# Point mutations in a nanobody designed against a Streptomyces I36 family protein

The starting design is a 124-residue nanobody that sits across strands and neighbouring loops of its target, a Streptomyces protein of peptidase inhibitor family I36. All structures and changes in binding described here are computational predictions, and none has been measured.

Target sequence: MRRLISRIVVGSLMAGGITALGAAPASAACQQFILYYHSNQQGACWHTNTSRPDLANTGPFSCDGDDCRGAGEPVKNNAASGWNWYDYVTAVVYYNSNYKGAYDVFRPLDKKNLVNTYNENASVTLAG

Starting nanobody: QVQLQESGGGLEQAGDSLRLSCAASGLTFGTGTFGWFRQAPGKEREFVAYIHGPPGITYYTNSVKGRFTISRDNAKNTVYLQMNSLKPEDTAVYYCARATDLLYLREPSSYAYWGQGTQVTVSS

Predicted complex (target, then binder):
Amino acid sequence: MRRLISRIVVGSLMAGGITALGAAPASAACQQFILYYHSNQQGACWHTNTSRPDLANTGPFSCDGDDCRGAGEPVKNNAASGWNWYDYVTAVVYYNSNYKGAYDVFRPLDKKNLVNTYNENASVTLAG
Amino acid sequence: QVQLQESGGGLEQAGDSLRLSCAASGLTFGTGTFGWFRQAPGKEREFVAYIHGPPGITYYTNSVKGRFTISRDNAKNTVYLQMNSLKPEDTAVYYCARATDLLYLREPSSYAYWGQGTQVTVSS
């Protein structure tokens, strides 16, 4: 059975093709697979719905609601914890770019601190 | 260009073991994601197992759990399917494939590169 990924249905309608780049409410900004600047899912967050071979080439951490500690910092080598909101995808955080080196595995719904890649996180795969 | 070549299929009795091999060439093997699929006569191609990434994250369809093991040897650029305790219902052409969409690894449409298949026949 195929799991439904919560897709933003940006339909063929003109209004549906616009990404929401404006100011959003200070509620849950991150979803999918999430990395946090501090341990225990604290601080600014970053998220992804794709594998990323080099976290230097992603956008930086952004505020998680009111928690902006680390916002604007690069995600590469600056994450302390993660949360996998996918219920069928495994995320793997790697020490080196291109999915190499030591790693931390986030099974579906896992919520935990980085251990092997703490502040050394360089790439992420999503697989399910 | 990516090429996948299965081997090791054959005629077996129920309860026997068989190991399939899938030799890969033409792309980076060690970080890739590979799957085994099978197609019995008159049925659609169905997912058997996948192996992902350096951790070797594996997943199996329920009917083969505990009997089949997917593995790989990065030095030989080869993926294996060890099939133990074979049953007549395992009779099929077995295909190995390389994924391009990692979020739907149980779907054939997530795999862009396929081998030609190897026949496994299990008689009672």
């Amino acid at each position: 059975m195929r799991r439904l990924i919560s897709r933003i249905v940006v339909g063929s309608l003109m209004a549906g093709g616009i990404t929401a780049l404006g100011a959003a409410p200070a509620s849950a900004a991150c979803q999918q697979f999430i990395l946090y600047y501090h341990s225990n899912q604290q601080g600014a967050c970053w998220h992804t719905n794709t594998s990323r071979p080099d976290l230097a080439n992603t956008g930086p951490f952004s505020c998680d609601g009111d928690d902006c500690r680390g916002a604007g910092e690069p995600v590469k080598n600056n994450a302390a914890s993660g949360w996998n909101w996918y219920d069928y995808v495994t995320a793997v955080v790697y020490y080196n770019s291109n999915y190499k080196g030591a790693y931390d595995v986030f099974r579906p719904l896992d919520k935990k601190n980085l251990v092997n890649t703490y502040n050394e996180n360089a790439s992420v795969t999503l697989a399910g | 260009q990516v090429q996948l070549q299965e081997s090791g299929g054959g005629l077996e009795q129920a309860g026997d073991s068989l190991r399939l091999s899938c030799a890969a060439s033409g792309l980076t093997f060690g970080t890739g994601t590979f799957g085994w699929f099978r197609q019995a006569p008159g049925k659609e191609r169905e997912f058997v197992a996948y192996i992902h990434g350096p951790p070797g994250i594996t997943y199996y369809t329920n009917s083969v759990k505990g009997r089949f093991t997917i593995s790989r040897d990065n030095a030989k650029n080869t993926v294996y399917l060890q099939m133990n305790s074979l049953k007549p219902e395992d009779t099929a052409v077995y295909y190995c494939a390389r994924a391009t969409d990692l979020l739907y690894l149980r779907e054939p449409s997530s795999y862009a590169y396929w081998g030609q298949g190897t026949q496994v026949t299990v008689s009672s």

Residues are numbered sequentially along each chain, not by an antibody scheme. The nanobody's CDR2 lies over the target's strands, from Val92 and Tyr94 to Thr125 and Ala127, while CDR1 touches the target's Tyr99. CDR3 presents leucines to the target's C-terminal end and to the loop carrying Tyr88 and Val89. Each mutant is compared with the parent sequence, the best design up to that point.

## His52 to Tyr

His52 in CDR2 hydrogen-bonds to the target's Thr125 and rests against it and Ala127. Tyrosine here is strongly disfavored by the calculation, and no reliable binding mode emerges. Its hydroxyl reaches well beyond the histidine ring and may find neither room nor a partner.

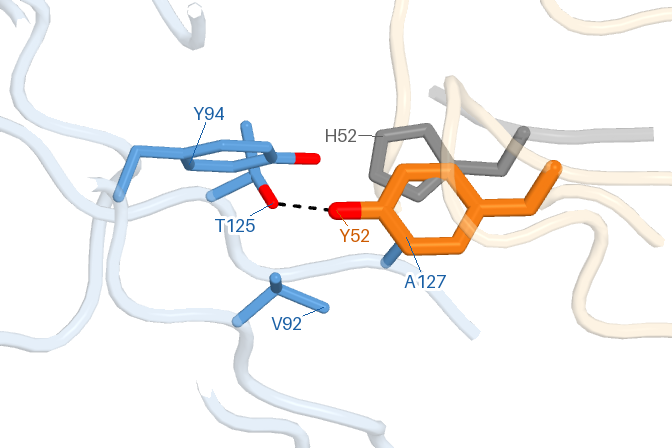
His52 to Tyr near target Val92, Tyr94, Thr125 and Ala127, with the old side chain gray, the new one orange and target residues blue. Throughout, dashed lines are the polar contacts of just the one model drawn; only those that persist from model to model count as bonds in the text.

## Gly53 to Arg

Gly53 in CDR2 only grazes the target's Tyr94. With arginine, predicted binding is greatly reduced. The complex cannot be modelled with confidence, perhaps because the loop needs glycine's small size or backbone freedom.

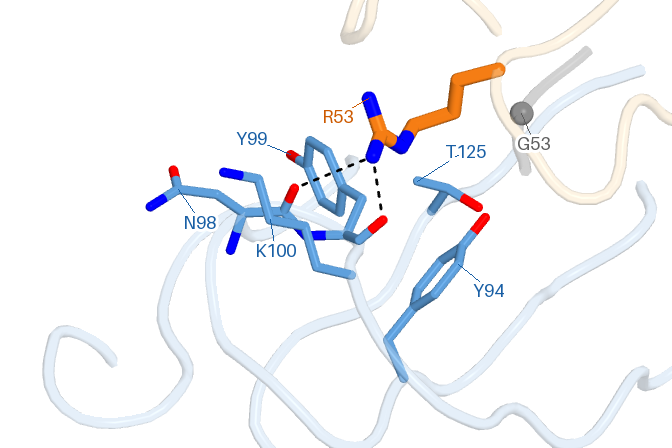
Gly53 to Arg, with target Tyr94, Asn98, Tyr99, Lys100 and Thr125.

## Leu103 to Met

Leu103 in CDR3 lies against the target's Val89 and Leu126, and its backbone hydrogen-bonds to Tyr88. Methionine is predicted to improve binding and enters the parent sequence. It keeps the Val89 and Leu126 contacts and adds the target's Tyr86, although the backbone bond is not evident in this model. A longer, unbranched side chain probably fills this hydrophobic patch more fully.

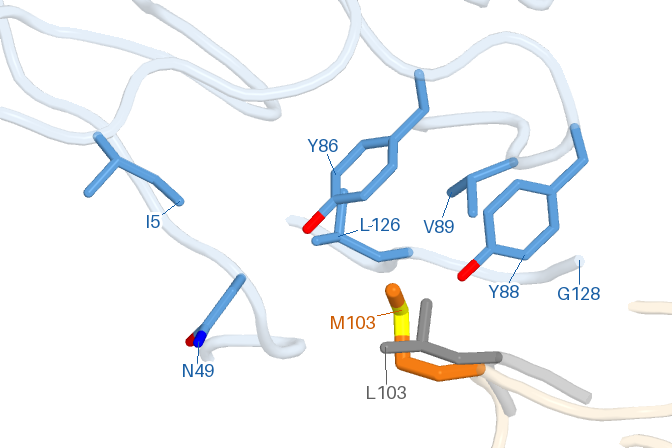
Leu103 to Met, with target Tyr86, Tyr88, Val89 and Leu126.

## Leu105 to Ile

Leu105 in CDR3 covers the target's Ala127 and Gly128 and shares a main-chain hydrogen bond with the latter. The isomer isoleucine is predicted to impair binding severely, leaving the nanobody's placement uncertain. Shape seems to matter as well as hydrophobicity, and branching next to the backbone could disturb that bond.

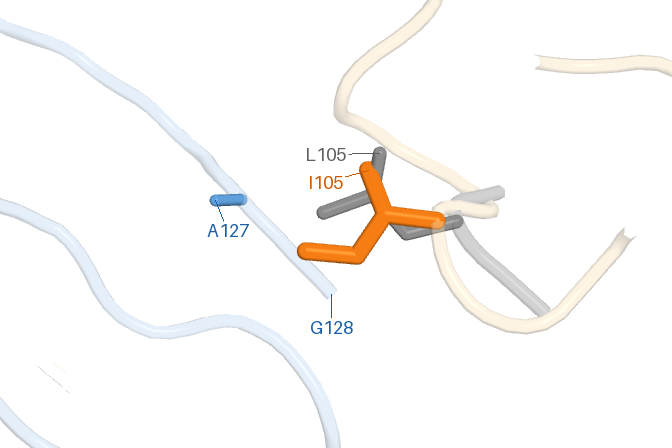
Leu105 to Ile, with target Ala127 and Gly128.

## Leu102 to Arg

Leu102 in CDR3 also contacts the target's Ala127 and bonds to the Gly128 backbone. The calculation heavily disfavors arginine and finds no dependable arrangement for the complex. A long, charged side chain is probably a poor substitute for leucine against alanine's methyl group.

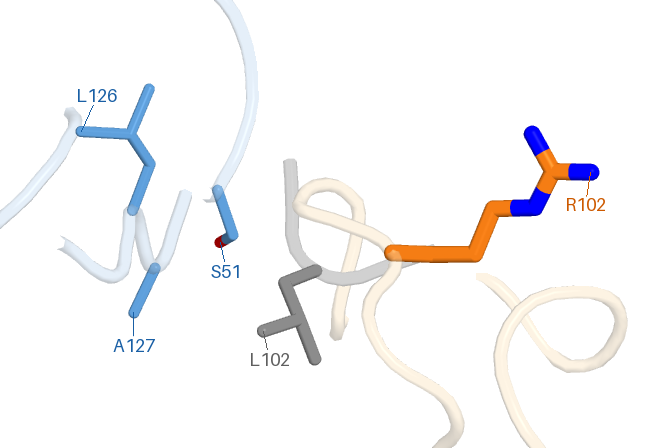
Leu102 to Arg, with target Ser51, Leu126 and Ala127.

## Thr31 to Ser

Thr31 in CDR1 brushes the target's Asn98 and Tyr99 in the parent sequence. Predicted binding is essentially unchanged with serine, so threonine stays. Serine rests against Tyr99, suggesting that threonine's extra methyl group contributes little.

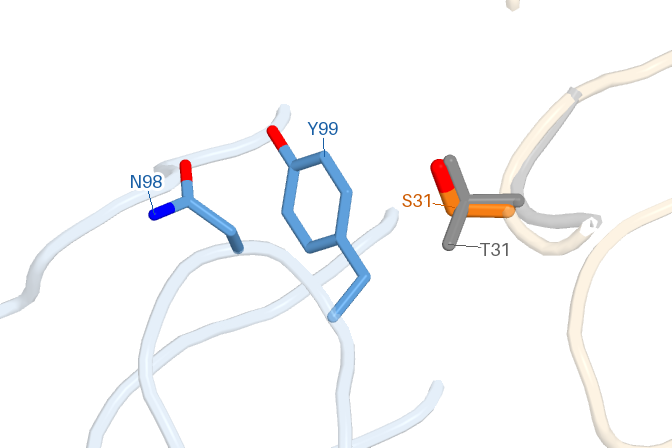
Thr31 to Ser, with target Asn98 and Tyr99.

## Leu102 to Pro

Proline now replaces the CDR3 leucine that meets the target's Ala127 and the Gly128 backbone. Predicted binding is sharply reduced, with no credible docked structure. Proline restricts the backbone and lacks an amide hydrogen, either of which might disrupt the pairing. Like arginine, it also gives up leucine's fit against Ala127.

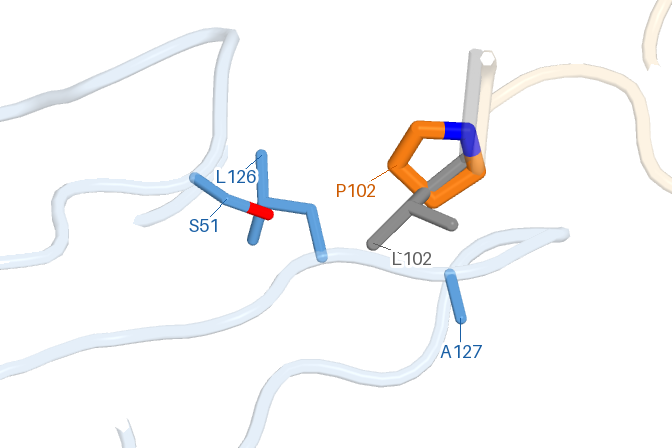
Leu102 to Pro, with target Ser51, Leu126 and Ala127.

## Leu105 to Phe

This mutation puts an aromatic ring in place of the CDR3 leucine over the target's Ala127 and Gly128. The modelled interface deteriorates, though less than with isoleucine. Phe105 keeps Ala127 but loses Gly128, and the nanobody's Leu102 loses its hold on both. Instead, the nanobody's Met103 bonds to the Gly128 backbone and its Tyr50 meets Ala127. The bulkier ring appears to shift CDR3 along the target's terminus.

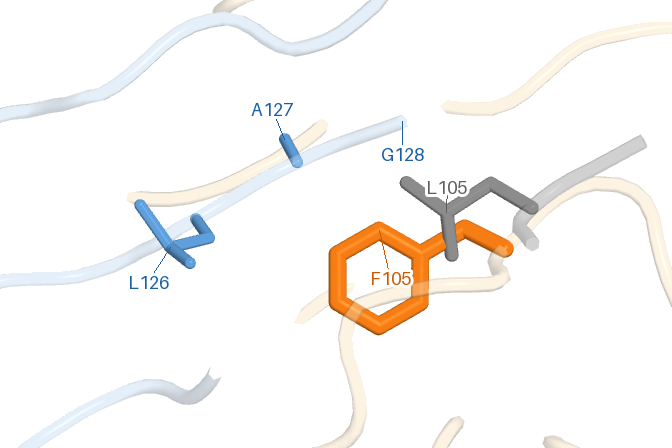
Leu105 to Phe, with target Leu126, Ala127 and Gly128.

## Ile57 to Leu

Ile57 in CDR2 sits against the target's Thr90 and Val105. Leucine is strongly disfavored by the calculation and yields no trustworthy complex. Isoleucine's branching may suit these strand residues or steady the loop, but the contacts alone do not explain so large an effect.

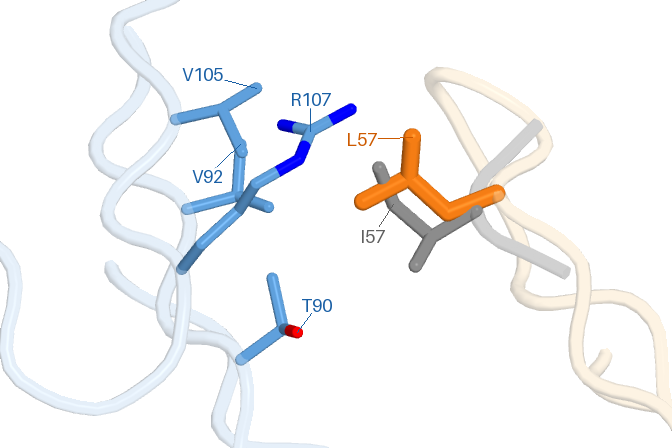
Ile57 to Leu, with target Thr90, Val92, Val105 and Arg107.

## Met103 to Tyr

Met103 in CDR3 occupies the patch formed by the target's Tyr86, Val89 and Leu126. With tyrosine, predicted binding is much reduced and the orientation of the nanobody is unresolved. A site that accepts leucine and methionine may be unable to house a rigid ring with a polar tip.

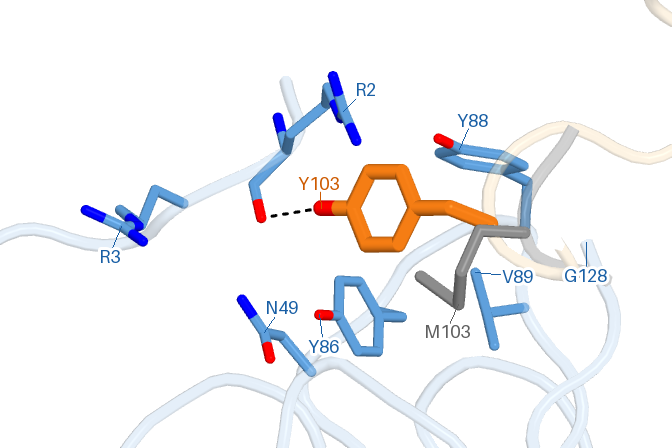
Met103 to Tyr, with target Asn49, Tyr86, Tyr88 and Val89.

## Pro55 to Ala

Pro55 in CDR2 nestles among the target's Val92, Tyr94, Tyr103 and Val105. Alanine is predicted to impair binding. It retains the target's Tyr103 and makes a backbone hydrogen bond to Tyr94, but loses the valines. Meanwhile, the nanobody's Pro54 reaches Tyr99 and its Ile57 reaches Val92. These gains apparently cannot replace the packing and rigidity of the proline ring.

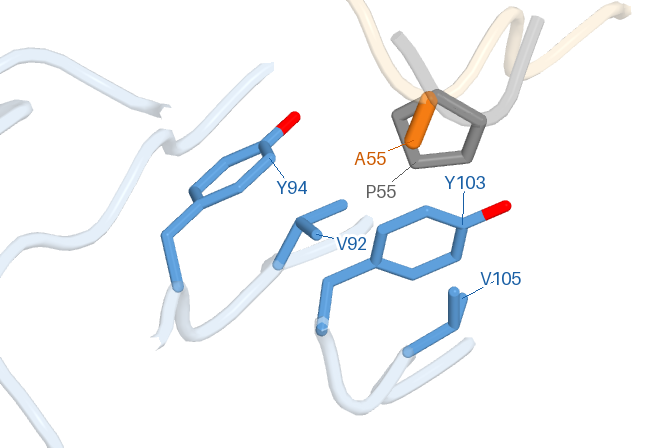
Pro55 to Ala, with target Val92, Tyr94, Tyr103 and Val105.

## Gly56 to Asp

Gly56 in CDR2 has no persistent contact with the target. The calculation favors aspartate, which is carried forward alongside Met103. Asp56 makes no lasting contact either, but the nanobody's Pro54 gains a backbone hydrogen bond to the target's Tyr94, while Pro55 leaves Val92. The benefit is probably indirect, arising from the conformation of the loop.

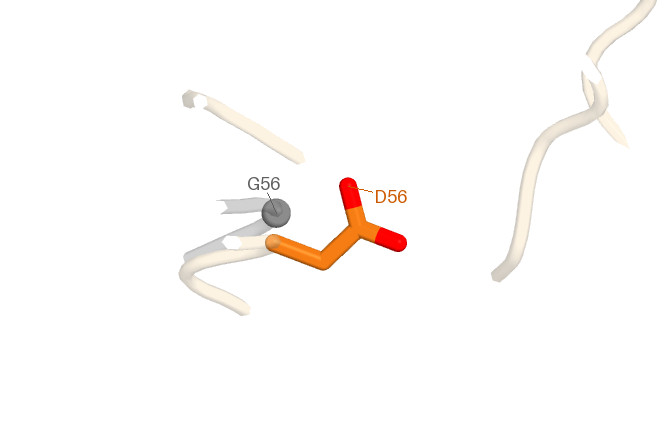
Gly56 to Asp, with no target residue close enough to be drawn.

## His52 to Phe

Phenylalanine replaces the CDR2 histidine that hydrogen-bonds to the target's Thr125 and contacts Ala127. The modelled interface improves, and Phe52 joins the parent sequence. The hydrogen bond is gone, but the ring covers Thr125 and Ala127 and extends to the target's Thr90. Nonpolar coverage seems worth more than the bond. The contrast with tyrosine implicates its hydroxyl, although that mutant had an earlier parent sequence.

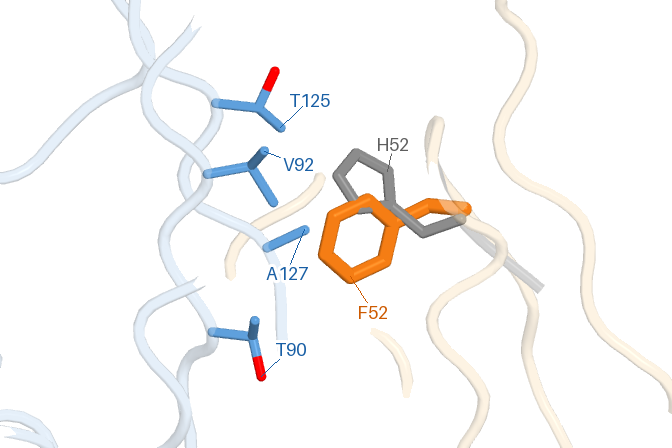
His52 to Phe, with target Thr90, Val92, Thr125 and Ala127.

## Gly53 to Val

Valine is placed at the CDR2 glycine that lightly touches the target's Tyr94. Predicted binding is greatly reduced. Val53 finds no stable partner, and although the nanobody's Pro55 regains the target's Val92, Phe52 leaves Thr90, Pro54 stops packing against Tyr94, and Met103 loses a backbone bond to Tyr88 that is present in the parent sequence. Together with arginine, this suggests that a side chain here distorts CDR2 and unsettles the wider interface.

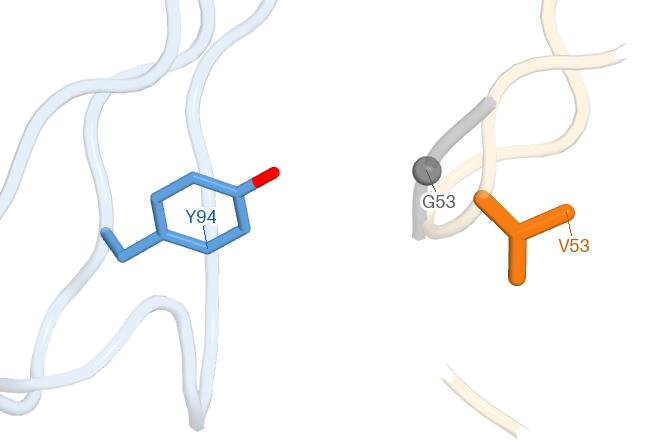
Gly53 to Val, with target Tyr94.

## Met103 to Ser

Met103 in CDR3 contacts the target's Tyr86, Val89 and Leu126, with its backbone bonded to Tyr88. Serine is strongly disfavored by the calculation, and no convincing binding mode remains. It is presumably too short and polar to fill the patch.

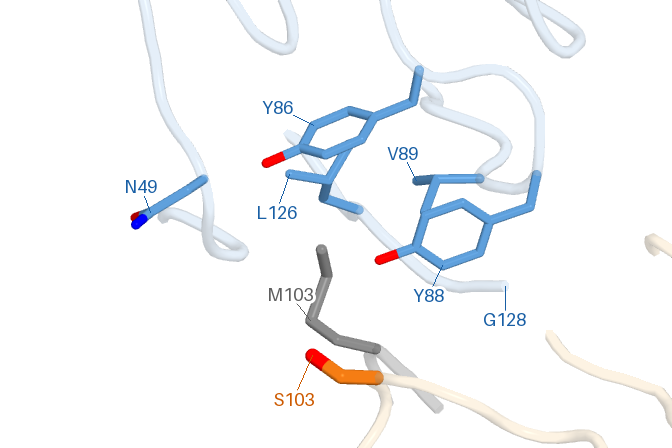
Met103 to Ser, with target Tyr86, Tyr88, Val89 and Leu126.

## The final design and the target's preferences

The best design combines Leu103 to Met, Gly56 to Asp and His52 to Phe. Its interface is confidently modelled, and its predicted binding is greatly improved over the start.

Final nanobody: QVQLQESGGGLEQAGDSLRLSCAASGLTFGTGTFGWFRQAPGKEREFVAYIFGPPDITYYTNSVKGRFTISRDNAKNTVYLQMNSLKPEDTAVYYCARATDLMYLREPSSYAYWGQGTQVTVSS

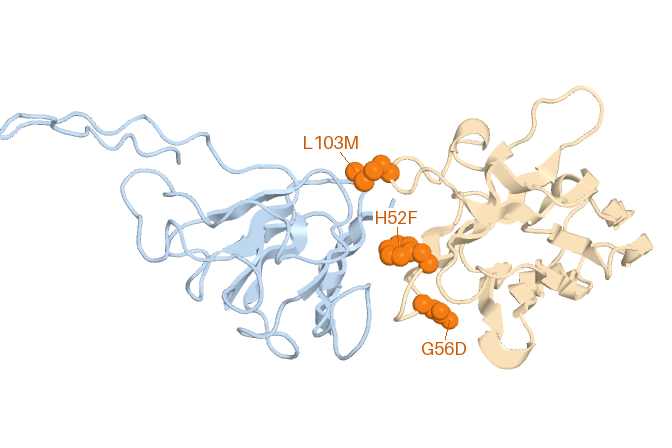
The final complex, with the target pale blue, the nanobody pale orange and side chains that differ from the start as orange spheres.

The predictions favor closely fitted nonpolar side chains, supported by backbone hydrogen bonds. In CDR3, they favor leucines at 102 and 105, which cover the target's Ala127 and pair with the Gly128 backbone. Position 103 does best with methionine, flexible and hydrophobic, against the target's Tyr86, Val89 and Leu126.

In CDR2, they favor phenylalanine at 52 over the target's Thr90, Thr125 and Ala127, proline at 55 against its Tyr103 and Val105, and isoleucine at 57 against its Thr90 and Val105. The nanobody's Pro54 engages the target's Tyr94 and its Tyr50 meets Gly128, though neither was varied. Glycine at 53 and aspartate at 56 appear to serve the loop's shape, while CDR1 position 31 accepts threonine or serine.

The predictions argue against tyrosine at nanobody positions 52 and 103, serine at 103, arginine or proline at 102, arginine or valine at 53, alanine at 55 and phenylalanine at 105. Even exchanging leucine and isoleucine is strongly disfavored at 57 and 105, so the target appears to select for shape as well as hydrophobicity.